# Minibinder design against an Apea-like HEPN domain protein

The target is a bacterial Apea-like HEPN domain-containing protein.

Target sequence: MKLTARIDKDCRCLDRYFHKLYVLLQEALSEDNAAPLEAHDNDADESQATYHRISHLIKPDMLMNIYSLVDFWMNEICEYHRKQKQLSLGSKDIKGDNELHARHKYLTAYAGLNLGNVQASYERLDELRRVRNTFTHGGGHVPSNKEAEFSAIDGIVLSGSLIGIKDSFIWSALEHAKKYLQAAARA

Starting binder sequence: MKYTPKEIDFLQFLMDILPSEPAFEENKEELLEKFGITEEEAEKILKNPAVRRSYERTKRRVERRQ

A model of the two together, with the target as the first chain:
């Protein structure tokens, strides 16, 4: 199976998984499951707390899955071009501010790919990386000196330091991941 | 009854981020615009028990500290 077809299959599988997660999110937020029970025992409170936790975790988990897909396939794409062009250095030999940046530099500067037609997709993936990092390192909180930066990201909302993820950000991130990875694989 | 994606975005913001109904009312125009939600849609979502429960927890916590 060609590299591009394998990437497409992974993106389709993730898309389908996300639709199933939205069913769970709908359930967690439904009035029937959110309706107050008499607060007379811990089981009722724990059930409601569980639905609250589910509603809070789903969107950050969706971002983590998109970024994991990007991380895996960028490594595979770098290795593919290394072998095709018989290059001596791998992507891990390239210095960058982070792994996404290093692999992008490997493809464009070292492997010589023209990815200008997906520059906007690369920038969206960098936004995804930054938003995802707030959940792995800061519990969904943004440092006060970066609030303007994060509020400028299309599909992200802030209340003080707390970050909210819109549906549009999730689907845009997946779409741009597919666009970028397909372009890099084809080049 | 299913929510649209925009309604889910807004509901989660009210439940997880905004501390109270007065905070919503004080910032109503901005928040409705930011989420692309009509006033009618917002009224429906504010009635959701998860939102009501979140605001009641905050109210009780404040009252206990007084």
């Amino acid at each position: 199976m060609k590299l591009t077809a394998r990437i497409d299959k992974d993106c389709r599988c993730l898309d389908r998984y996300f639709h199933k997660l939205y069913v769970l999110l709908q359930e967690a937020l439904s009035e029937d499951n959110a309706a107050p029970l008499e607060a007379h025992d811990n089981d009722a409170d724990e059930s409601q707390a569980t639905y609250h936790r589910i509603s809070h975790l789903i969107k950050p988990d969706m971002l983590m899955n998109i970024y994991s897909l990007v991380d895996f396939w960028m490594n595979e794409i770098c290795e593919y071009h290394r072998k095709q062009k018989q290059l001596s250095l791998g992507s891990k030999d390239i210095k960058g501010d982070n792994e996404l940046h290093a692999r992008h530099k490997y493809l464009t500067a070292y492997a010589g790919l023209n990815l200008g037609n997906v520059q906007a997709s690369y920038e969206r993936l960098d936004e995804l990386r930054r938003v995802r990092n707030t959940f792995t390192h800061g519990g969904g909180h943004v440092p006060s000196n970066k609030e303007a930066e994060f509020s400028a990201i299309d599909g992200i909302v802030l209340s003080g330091s707390l970050i909210g993820i819109k549906d549009s950000f999730i689907w845009s991130a997946l779409e741009h991941a597919k666009k970028y990875l397909q372009a890099a694989a084809r080049a | 009854m299913k929510y649209t994606p925009k309604e889910i975005d807004f509901l989660q913001f009210l439940m997880d981020i905004l501390p109270s109904e007065p905070a919503f009312e004080e910032n109503k125009e901005e928040l409705l615009e930011k989420f692309g939600i009509t006033e009618e849609e917002a009224e429906k979502i504010l009635k959701n028990p998860a939102v009501r429960r979140s605001y009641e927890r905050t109210k009780r916590r404040v009252e206990r500290r007084q």

All structures and changes in binding described here are computational predictions, not experimental observations.

## 1. R53L

With R53L, in the binder's fourth helix, predicted affinity is essentially unchanged. The arginine rests against target Q48, while the leucine finds no consistent partner, so that contact appears to contribute little. The starting design remains the parent.

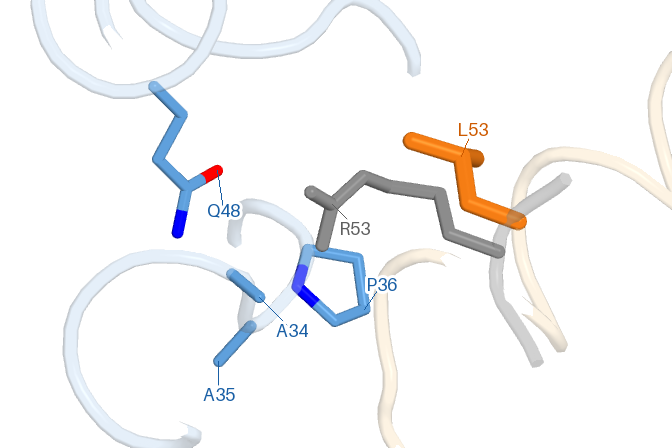
R53L near target A34, A35, P36 and Q48, with the old side chain in gray, the new one in orange and target residues in blue. Here and below, any dashes link polar atoms that lie close in one sampled model; some don't hold up in repeat predictions, and the text doesn't count them.

## 2. I17V

I17V, in the binder's first helix, is expected to enhance affinity. Valine lies against S159 and L162 in the target's strands, just as isoleucine does. The shorter branched side chain may fit more comfortably, although the unchanged contacts do not explain the gain. This design becomes the parent.

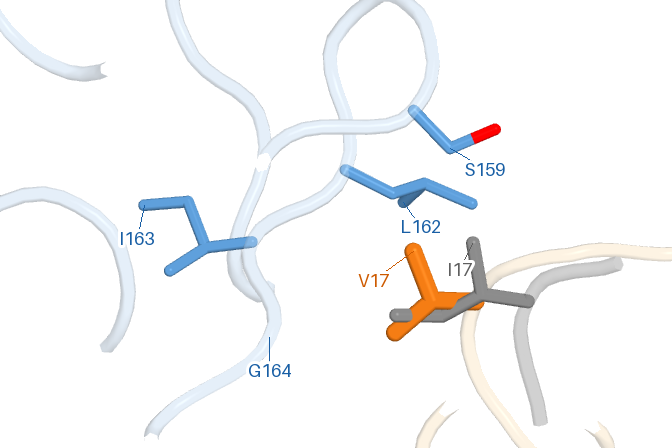
I17V beside target S159, L162, I163 and G164.

## 3. R53S

R53S gives a poorer predicted binder. In this parent, R53 hydrogen-bonds to the backbone of target A34, whereas serine only grazes A34, A35 and Q48. Binder Y3 also loses contact with target L29, and binder P49 with target A35. Since leucine was tolerated in the starting design, the cost may reflect serine's small size or weaker helix preference more than the missing charge. The edit is dropped.

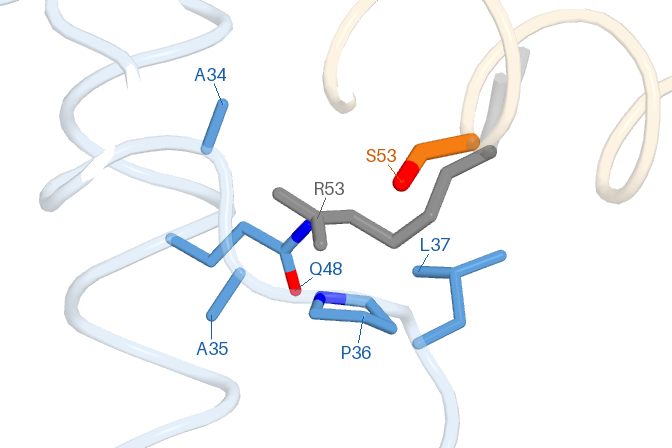
R53S with target A34, A35, P36, L37 and Q48.

## 4. F35Y

The modelled interface deteriorates with F35Y, in the binder's second helix. The parent's phenylalanine sits against target V157, but the tyrosine design cannot be placed reliably on the target. The added hydroxyl may be hard to accommodate beside this nonpolar side chain. F35 stays.

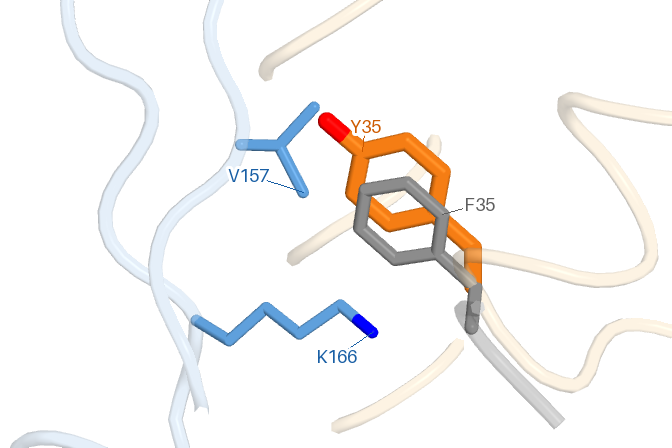
F35Y next to target V157 and K166.

## 5. K2P

K2P, in the binder's N-terminal loop, is expected to reduce affinity sharply. The lysine only brushes target Q26, and with proline the binding mode becomes uncertain. Proline removes a positive charge and restricts the backbone, but so light a contact does not explain so large a loss. The parent keeps K2.

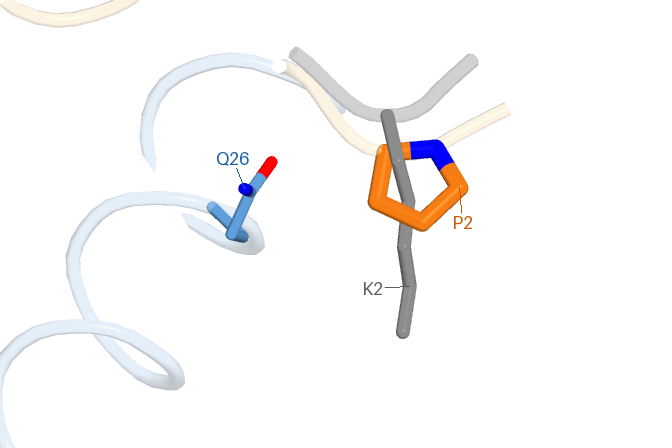
K2P beside target Q26.

## 6. M15I and V17I

Together, M15I and V17I in the first helix leave predicted affinity about where it was. M15 lies against target L29, while I15 makes only glancing contact with L29 and H52. I17 retains target S159 and L162 and adds I163. Elsewhere, binder P49 gains target P36, and binder F13 loses target L158. Gains and losses may cancel, but the effects of the two edits cannot be separated. Neither is kept.

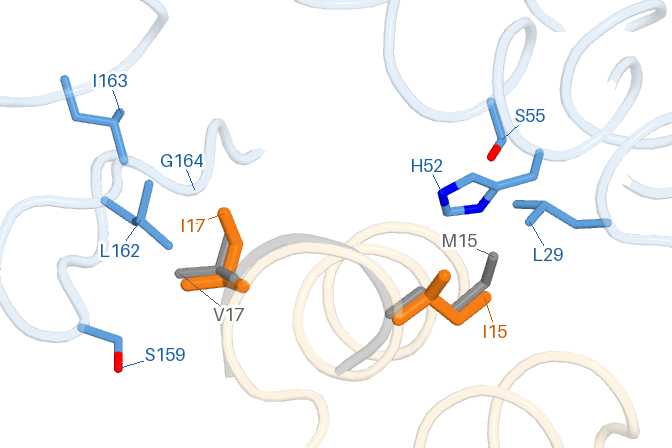
M15I and V17I with target L29, H52, S55, S159, L162, I163 and G164.

## 7. K2L

The K2L design is a much poorer predicted binder. Lysine's faint contact with target Q26 gives way to a complex with no dependable arrangement. Leucine lacks proline's backbone restriction yet fares similarly, which suggests that losing the charged, polar side chain matters in both cases. The parent is unchanged.

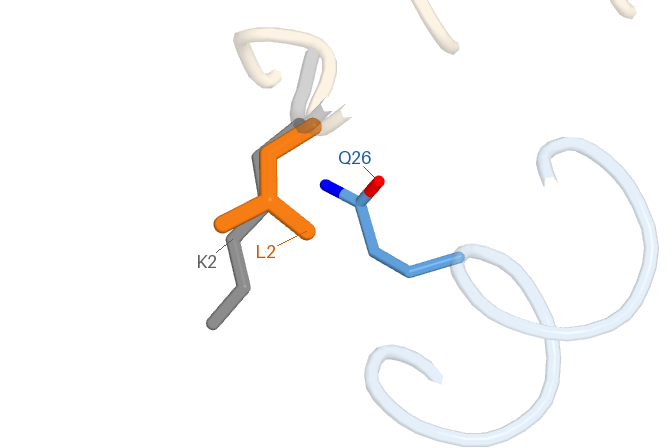
K2L beside target Q26.

## 8. N48I

With N48I, in the loop before the binder's fourth helix, the modelled interface deteriorates severely. Asparagine hydrogen-bonds to the backbone of target L29, near the end of a target helix. Isoleucine's side chain cannot make that bond, and the design has no well-defined position on the target. A compact polar residue seems to suit this spot, and N48 is retained.

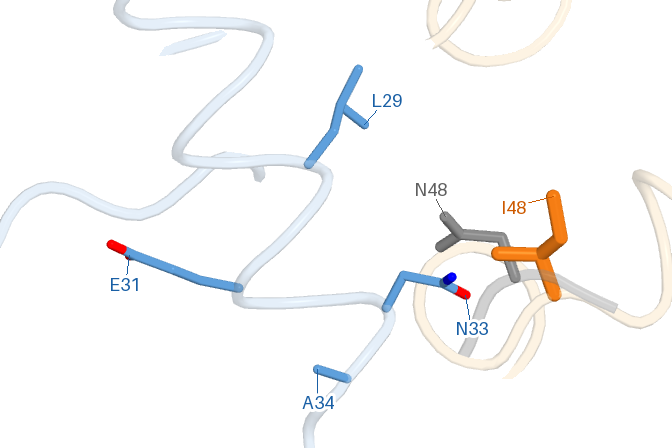
N48I among target L29, E31, N33 and A34.

## 9. Y3E

Y3E, in the N-terminal loop, is expected to reduce affinity greatly. Y3 hydrogen-bonds through its backbone to target Q26 and lies against target L29. The glutamate design yields no trustworthy binding mode. Glutamate has the same backbone groups, so the loss probably comes from the side chain, with a negative charge replacing an aromatic ring beside a leucine. The edit is discarded.

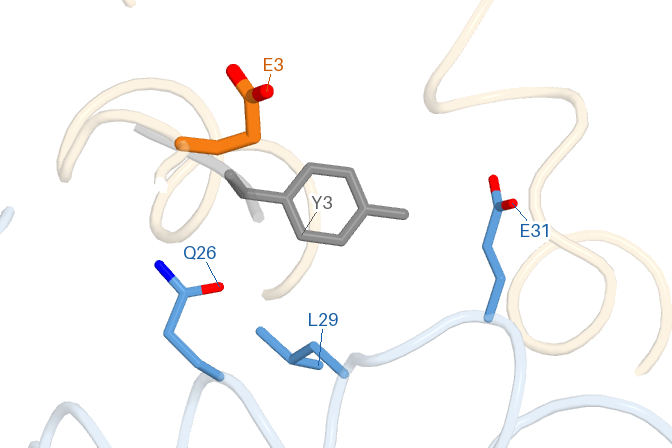
Y3E laid onto the parent's pose, with target Q26, L29 and E31.

## 10. A50H

The modelled interface improves greatly with A50H, in the fourth helix. Alanine scarcely reaches target A34. Histidine fits against target L29 and A34 and hydrogen-bonds to the backbone of A28 and S30. Its ring offers both packing surface and polar nitrogens, which plausibly suits the exposed backbone where a target helix turns into a loop.

Binder R53 also shifts, trading its bond to target A34 for bonds to the backbone of P36 and A39 and contact with A35. Binder Y3 loses target L29, and binder P49 loses target A35. This design becomes the parent.

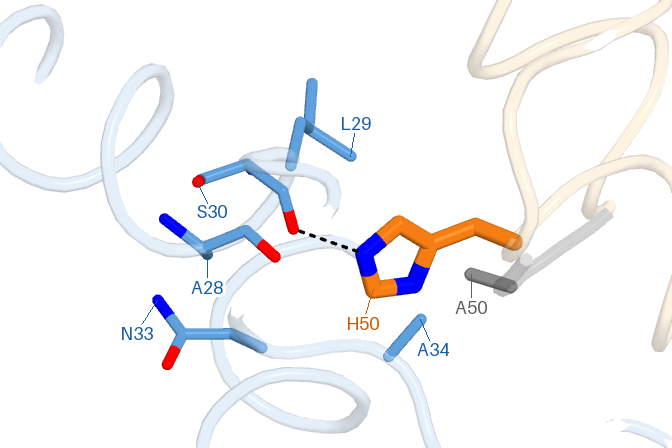
A50H with target A28, L29, S30, N33 and A34.

## 11. V17A

V17A is expected to reduce affinity. Valine's packing against target S159 and L162 disappears, and alanine offers only a hydrogen bond from its backbone to S159. Binder K34 gains contact with target V157, while binder Q12 loses target L25. Valine was favored over isoleucine, but a methyl group is apparently too small to cover this site. V17 stays in the parent.

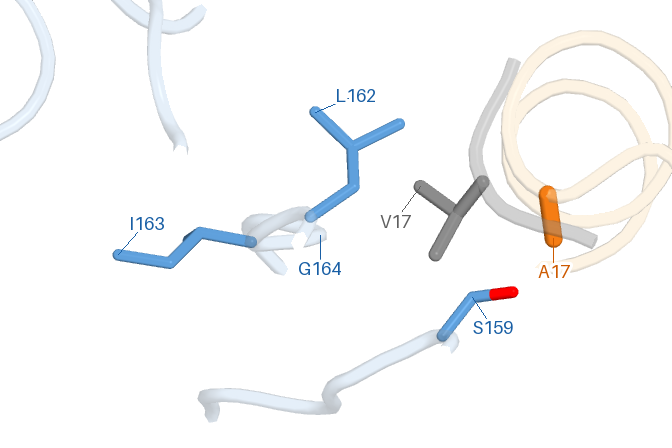
V17A beside target S159, L162, I163 and G164.

## 12. Q12L

Q12L, in the first helix, makes a poorer predicted binder. Glutamine lies against target L25 and K59 and hydrogen-bonds to K59 and the backbone of S55. Leucine touches target L25, L29, S55 and K59 but cannot supply those bonds. Binder F13 gains target G164, and binder N48 loses its bond to target L29. Broader nonpolar contact does not seem to repay the lost polar interactions, so Q12 is kept.

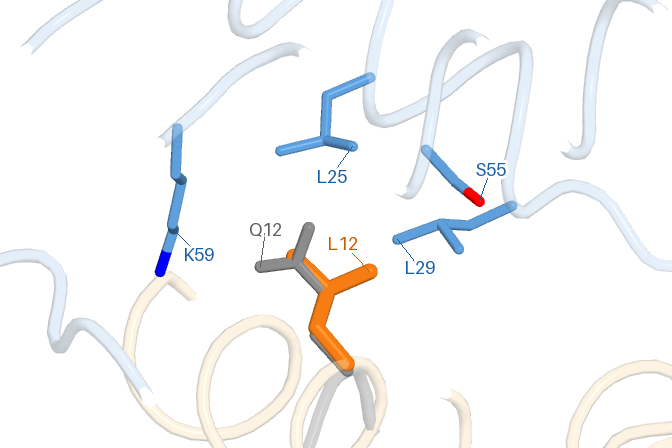
Q12L among target L25, L29, S55 and K59.

## 13. K2R and R57E

Combining K2R in the N-terminal loop with R57E in the fourth helix makes the modelled interface deteriorate markedly. In this parent, K2 forms a salt bridge with target E31, and arginine preserves it. R57 pairs with target D41, whereas E57 has no stable partner. Binder F35 also loses contact with target K166. Reversing the charge opposite an aspartate is the likelier cause, though neither edit is tested alone. Both are dropped.

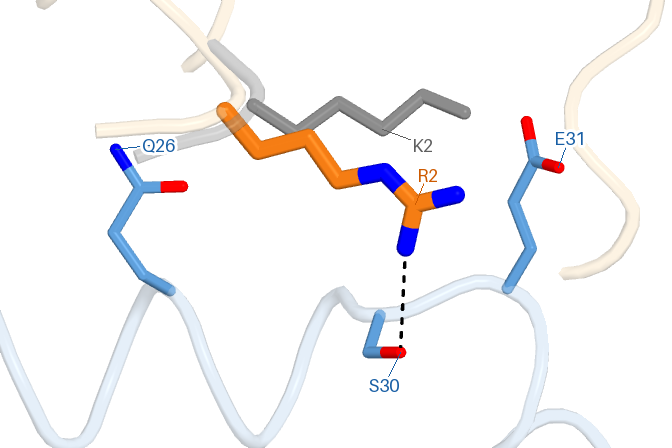
K2R with target Q26, S30 and E31.

## 14. Y3L

The Y3L design is a far poorer predicted binder. Here Y3 contacts the target through its backbone hydrogen bond to Q26, and with leucine the binder's placement becomes unreliable. As neither glutamate nor leucine substitutes well, the tyrosine ring may help position the loop, though the contacts do not establish this. Y3 remains.

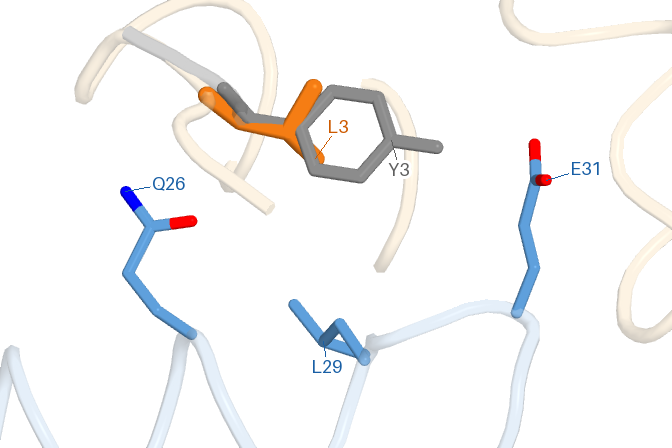
Y3L laid onto the parent's pose, with target Q26, L29 and E31.

## 15. D16F and V17Q

D16F and V17Q, neighbors in the first helix, are together expected to enhance affinity. D16 touches only target H56, while phenylalanine spreads across H52, S55 and H56, a helical surface whose histidines can pack with an aromatic ring.

Q17 keeps valine's packing against target S159 and L162. It adds hydrogen bonds to the backbone of V157 and L162, and its own backbone bonds to S159. An amide is well suited to such exposed strand backbone. Binder Q12 loses contact with target L25. Either edit or both could account for the gain, and the pair carries forward into the new parent.

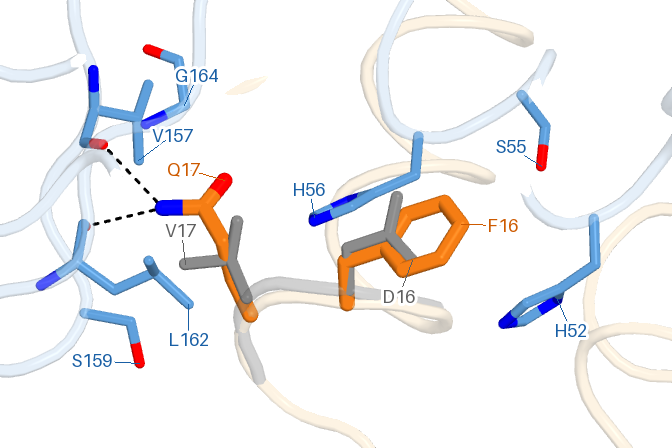
D16F and V17Q with target H52, S55, H56, V157, S159, L162 and G164.

## 16. F35I

With F35I, the modelled interface deteriorates sharply. F35 rests against target V157 and K166, while the isoleucine design has no credible placement. Taken with the tyrosine result, this suggests a site that favors a flat ring without a polar substituent. The parent keeps F35.

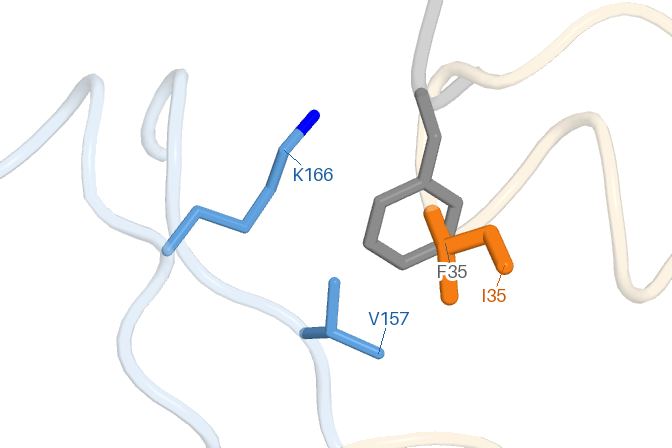
F35I next to target V157 and K166.

## 17. Q17F

Q17F is expected to reduce affinity. Phenylalanine keeps the bond from its backbone to target S159 and lies against L162, I163 and G164, but gives up glutamine's bonds to the backbone of V157 and L162. Binder F13 gains target S159, and binder N48 loses its bond to target L29. The ring's extra surface apparently does not make up for the amide, and the edit is not kept.

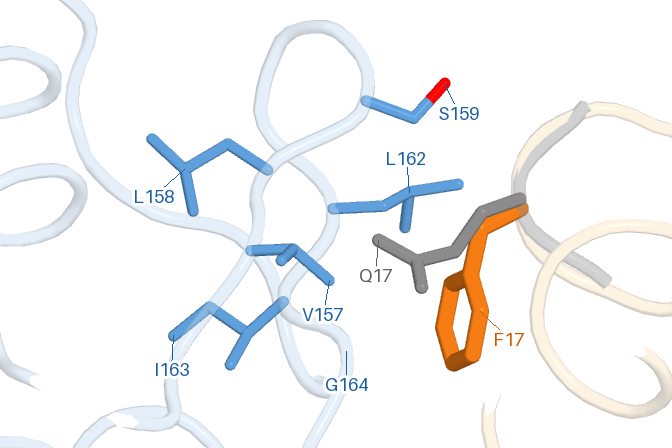
Q17F with target V157, L158, S159, L162, I163 and G164.

## The resulting binder

Design 15 is the best overall, differing from the starting sequence by D16F, I17Q and A50H. It is a much better predicted binder than the start, and its interface is modelled with confidence.

Final binder sequence: MKYTPKEIDFLQFLMFQLPSEPAFEENKEELLEKFGITEEEAEKILKNPHVRRSYERTKRRVERRQ

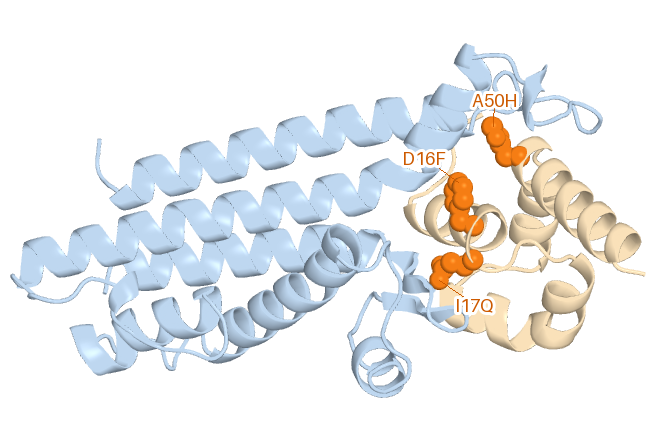
The whole final complex, with the target in pale blue, the binder in pale orange and side chains that differ from the start as orange spheres.

## What the predictions favor

The predictions favor polar side chains that reach the target's exposed backbone. The clearest gain is binder H50, which bonds to target A28 and S30 while packing against L29 and A34. Binder Q12, Q17 and N48 likewise reach backbone at target S55, V157/L162 and L29, respectively. Hydrophobic replacements at each of those three positions weaken predicted binding, even when they touch more of the target. Position 17 also accepts valine, while alanine appears too small.

Aromatic residues are favored at binder Y3, beside target Q26, and F35, against target V157 and K166. Glutamate or leucine at position 3 and tyrosine or isoleucine at position 35 are best avoided. Binder F16 covers target H52, S55 and H56, although its benefit is seen only together with Q17. Binder I8, on the patch around target L25 and L29, and D9, paired with target K59, also carry the modelled interface but are untested.

Along the target's loop and the following helix, the predictions favor keeping binder R53, which bonds to the backbone of target P36 and A39, and R57, which joins it in pairing with target D41. Serine at position 53 is disfavored, and an acid at 57 probably is too. Lysine is preferred to proline or leucine at binder position 2, even though it has no steady target contact in the final model.